Shaping a minibinder against an Escherichia coli ParE-like toxin domain

The target is a ParE-like toxin domain-containing protein from Escherichia coli, with this sequence: MNLTPELILPRHIPPARICARAREYLTAWAWGELRASCIQPHRRLVIRITPRWRLLSRDSGQRWHLMTHETYNTARRKK

The starting design is a helical minibinder of 94 residues: MSKRELERLIREAKRLLKNPSRKNMKEIVYIFNRLYREIIDAGFSKEAVYRFAFLLDSFFAIILRSGSSFSKKTIARLRRIVRKAEQIIKKYNQ

The site on the target has a helical part, with A16, C19, A20, R23, T27, A30 and W31. It also takes in the strand residues E6 and L7 and the loop residues L3, T4, P5, L9, P10, R11, I13 and P14. Nothing here is measured: the structures are computed, and every effect on binding is a judgment drawn from how a predicted interface scores. Each step makes one or more swaps in the binder and is compared with the best design so far. At the outset that is the starting design, which the prediction cannot place on the target with confidence.

The first step, N33->F + Y36->E + K90->R, is predicted to bind better than the start. The binder now has a defined position. On its second helix, F33 lies against the target's R23, E24 and T27, while E36 rests on target A20 and forms a salt bridge with target R23. R90, on the fourth helix, has no consistent contact with the target. An aromatic ring suits the carbon-rich stems of arginine and glutamate, and an acid suits arginine's charged tip, but the swaps arrive together and none can take the credit alone. All three are kept.

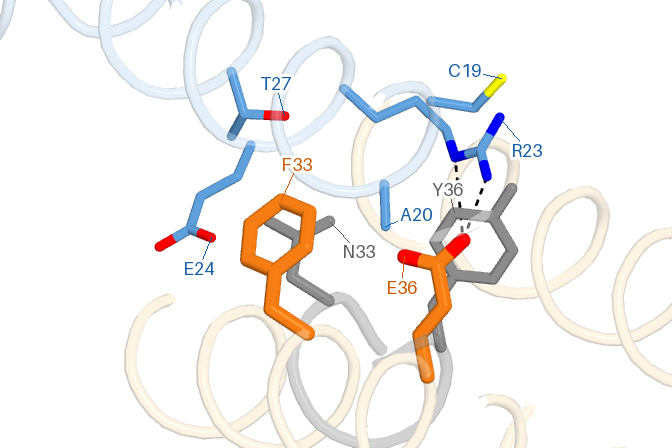
N33->F and Y36->E beside target C19, A20, R23, E24 and T27, with old side chains in gray, new ones in orange and target residues in blue. The close-ups each come from a single predicted structure, whose polar contacts are dashed; the text goes by what most predictions agree on, which may be fewer bonds.

E36->L scores about level with the best design so far. Leucine still touches target A20 but cannot pair with target R23, and a salt bridge appears between binder R37 and target E24. The new pair may offset the lost one; either way, a charge at 36 is not indispensable here. E36 stays.

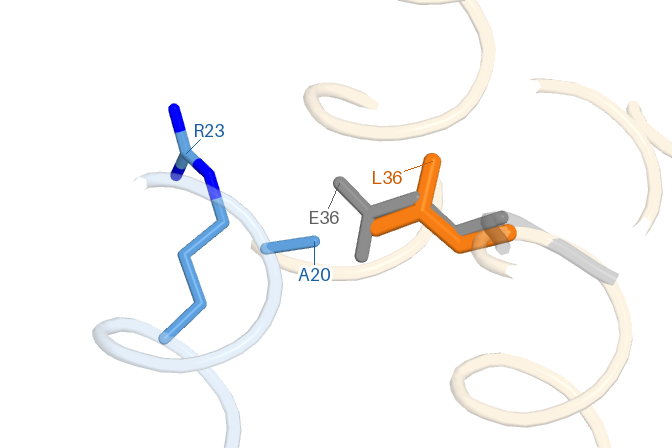
E36->L with target A20 and R23.

With V29->T, the design is predicted to bind more weakly. The valine, on the second helix, leans on target W31, and the threonine variant has no dependable placement. The two side chains are nearly the same shape, so the likely cost is a polar hydroxyl where a methyl met the tryptophan, perhaps along with threonine's poorer fit to a helix. V29 is retained.

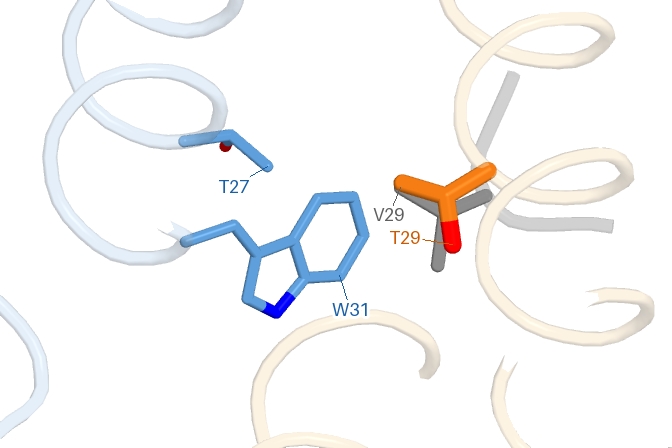
V29->T with target T27 and W31.

F33->K comes out far behind in the prediction. The phenylalanine covers target R23, E24 and T27, whereas with lysine the complex becomes uncertain. Lysine might seem a partner for target E24, but it offers no flat face and brings a positive charge close to target R23, which could explain the drop. The ring remains.

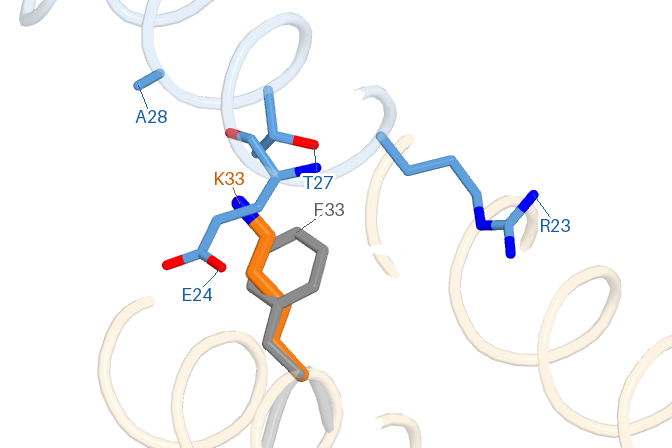
F33->K, with the variant laid onto the earlier design's pose, near target R23, E24, T27 and A28.

The combination V29->E + E36->S + R37->Q scores far below the best design so far, and no reliable arrangement emerges. It puts a charge where binder V29 meets target W31, removes the acid that pairs with target R23, and replaces binder R37, which only grazes target R17. The threonine result makes position 29 a suspect, but the damage cannot be apportioned. All three swaps are dropped.

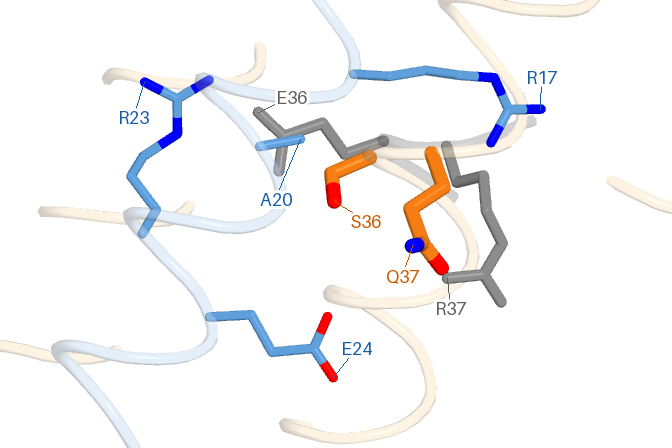
E36->S and R37->Q, with the variant laid onto the earlier design's pose, near target R17, A20, R23 and E24.

For L64->A, the prediction is weaker binding. L64 sits on the binder's third helix and reaches target T4, in the loop near the start of that chain. With alanine the binder is no longer placed with confidence, probably because a lone methyl cannot fill the same space. Leucine stays.

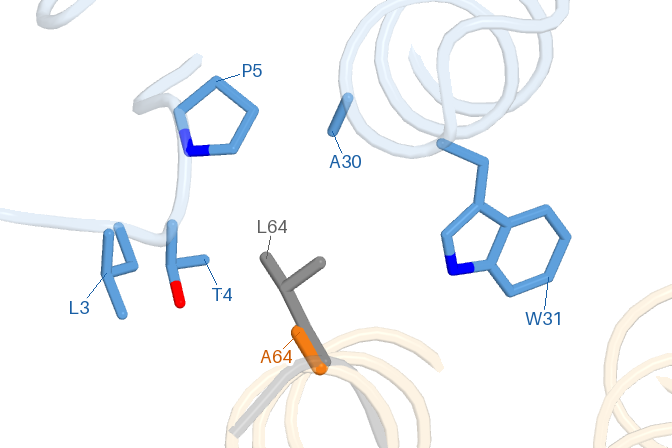
L64->A, with the variant laid onto the earlier design's pose, near target L3, T4, P5, A30 and W31.

D57->N is predicted to bind more tightly. The aspartate, on the third helix, only brushes target R23. Asparagine sits against target E6 and makes hydrogen bonds to the backbone of target L7 and to target R23. Its amide can donate a hydrogen bond as well as accept one, and carries no negative charge to repel the glutamate, which plausibly suits this strand.

Contacts shift elsewhere too. Binder R37 now meets target A16, and binder I40 meets target I13 and C19. Binder V29 and Y30 leave target W31, and binder K26 loses a salt bridge with target E33. The gain may therefore reflect a broader reseating. N57 is carried forward.

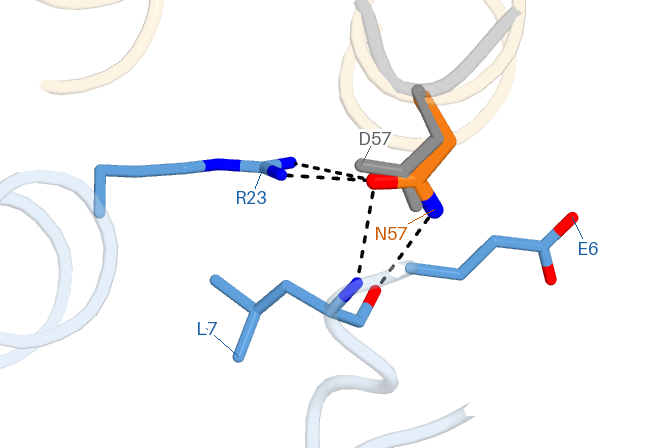
D57->N, with the old binder laid onto the new pose, near target E6, L7 and R23.

D41->E + L56->R + L64->V is predicted to bind much worse, leaving the binder's position unresolved. Beforehand, D41 on the second helix just skims target A16, while on the third helix L56 presses on target R23 and L64 on target P5. Setting one arginine against another invites repulsion, and valine shortens a side chain that already fared poorly as alanine. Either could matter, and the swap at 41 is not separately tested. None is kept.

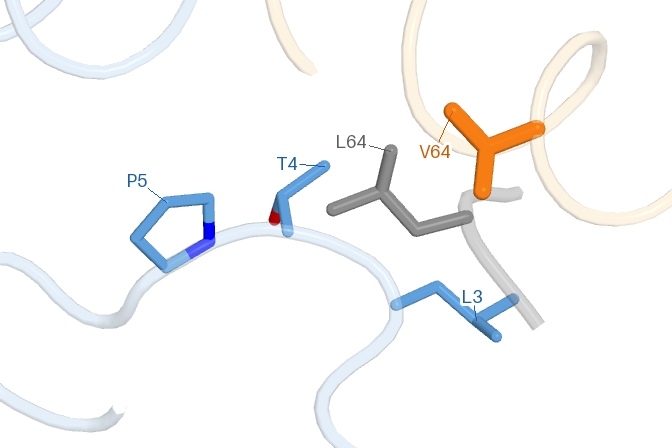
L64->V with target L3, T4 and P5.

R37->A puts the design far ahead in the prediction. The arginine spreads over target A16, R17 and A20, while alanine touches only target A16. Fewer contacts can evidently make a better predicted interface. A methyl probably lets the two helices sit comfortably close, and the swap also removes a positive charge from beside target R17. A37 joins the best design so far.

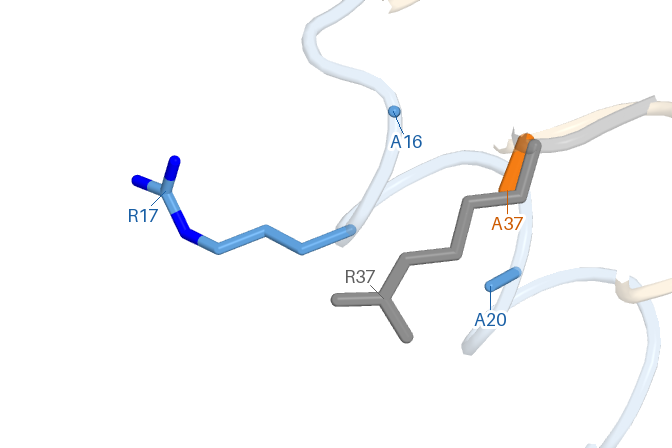
R37->A with target A16, R17 and A20.

Y50->F leaves predicted binding essentially unchanged. The tyrosine, on the third helix, lies on target L9 and I13 and hydrogen bonds to the backbone of target P10 and R11. Phenylalanine gives up those bonds but keeps the packing and also touches target R11. This suggests that the ring matters more than the hydroxyl. Y50 is left in place.

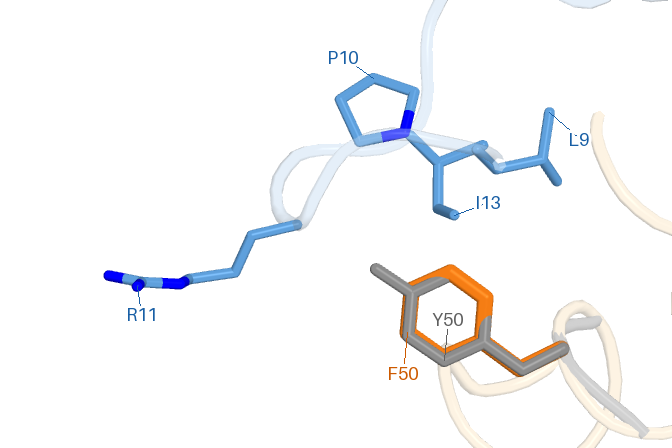
Y50->F with target L9, P10, R11 and I13.

A37->L is predicted to bind far more weakly. Alanine rests on target A16, whereas leucine contacts target A20 instead. Since leucine is uncharged, this argues that alanine's advantage over arginine is about size and not just charge: there seems to be little room here. Alanine is retained.

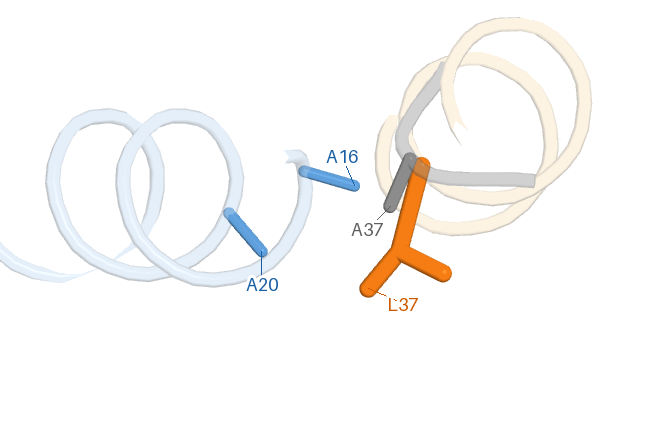
A37->L with target A16 and A20.

The pair I40->F + D41->I falls far behind in the prediction and yields no trustworthy complex. Binder I40 nestles among target I13, A16 and C19, while binder D41 is at the fringe of target A16. A rigid ring may overfill the isoleucine's niche, although the new nonpolar side chain at 41 could also be responsible. Both swaps are discarded.

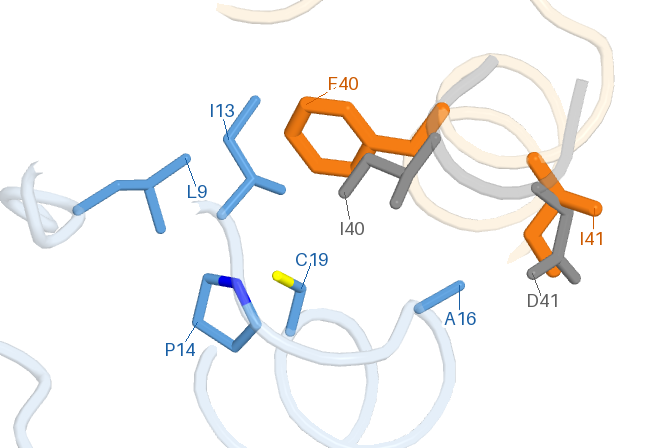
I40->F and D41->I with target L9, I13, P14, A16 and C19.

Y50->R scores below the best design so far. Arginine hydrogen bonds to the backbone of target L9, P10 and R11 and lies along target R11 and I13, but it loses the tyrosine's packing against target L9. Read alongside the phenylalanine result, this points to aromatic cover of that leucine being worth more than bonds to the loop. Tyrosine stays.

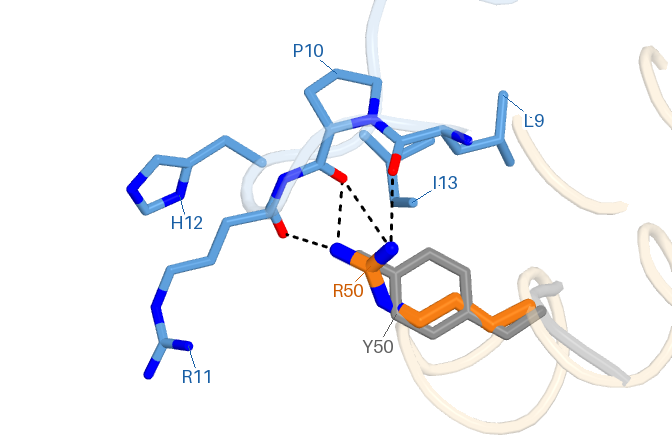
Y50->R with target L9, P10, R11, H12 and I13.

With E36->Y, which restores the starting residue, predicted binding is much worse. The glutamate pairs with target R23, and the tyrosine variant cannot be positioned reliably. Leucine gave up the same salt bridge without penalty, albeit in an earlier design, so the bulky ring is a likelier cause than the lost charge alone. E36 is kept.

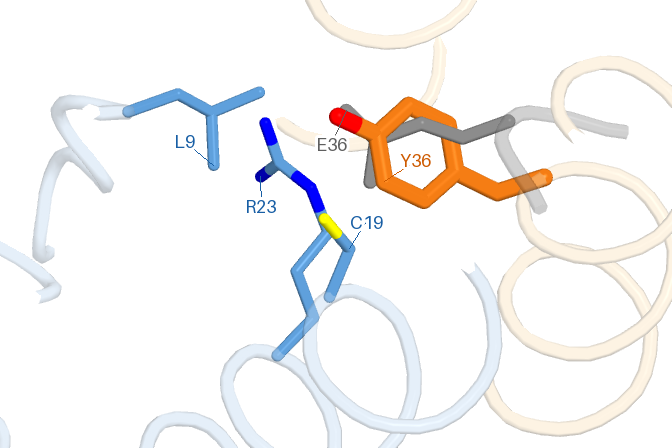
E36->Y with target L9, C19 and R23.

F54->S + L56->V comes out ahead in the prediction. Both positions are on the third helix. Neither phenylalanine nor serine at 54 holds a contact with the target, and valine at 56 touches target R23 just as leucine does. Binder F33, meanwhile, loses its contact with target T27. These contacts do not explain the gain or say which swap supplies it. Both are carried forward.

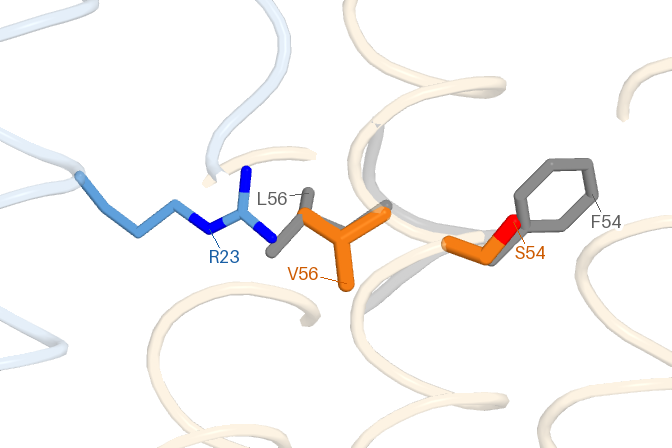
L56->V and F54->S with target R23.

Y30->K is predicted to bind better. The tyrosine, on the second helix, makes only glancing contact with target T27, and lysine has no lasting contact at all. Lysine generally suits an exposed helix surface, but the contacts offer no direct reason for the improvement. The swap is kept.

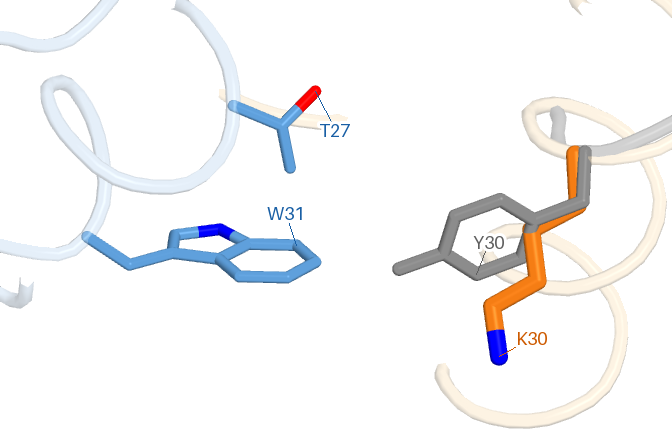
Y30->K with target T27 and W31.

The best design overall carries Y30->K + N33->F + Y36->E + R37->A + F54->S + L56->V + D57->N + K90->R. It scores far above the start, and its interface is predicted with confidence. Its sequence is: MSKRELERLIREAKRLLKNPSRKNMKEIVKIFFRLEAEIIDAGFSKEAVYRFASLVNSFFAIILRSGSSFSKKTIARLRRIVRKAEQIIRKYNQ

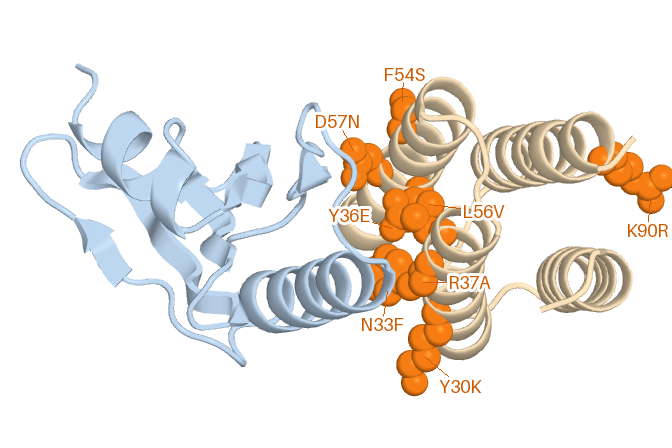
The whole final complex, with the target in pale blue, the binder in pale orange and the side chains that differ from the start as orange spheres.

The predictions favor a binder whose second and third helices surround target R23. Binder F33 and V56 supply nonpolar contact, E36 a salt bridge, N57 a hydrogen bond and A53 a backbone hydrogen bond. Position 33 does far better with an aromatic ring than with lysine. Position 36 accepts glutamate or leucine but not tyrosine, and position 57 prefers a neutral amide, which also bonds to the backbone of target L7, over an acid.

Toward the target's L9 and I13, the favored features are an aromatic ring at binder 50 and isoleucine at binder 40, supported by K46, V49 and A53. Position 37, facing target A16, does best as alanine. At the other end, binder L64 spans target T4, P5, A30 and W31, with F60, A61 and R65 also lining the T4 and P5 loop and K26 resting on target W31.

The predictions discourage bulk at 37, a shortened side chain at 64, arginine in place of the ring at 50 and, at least while it touches target W31, a polar residue at 29. Phenylalanine at 40 and arginine at 56 also deserve caution, though each was tried only alongside other swaps.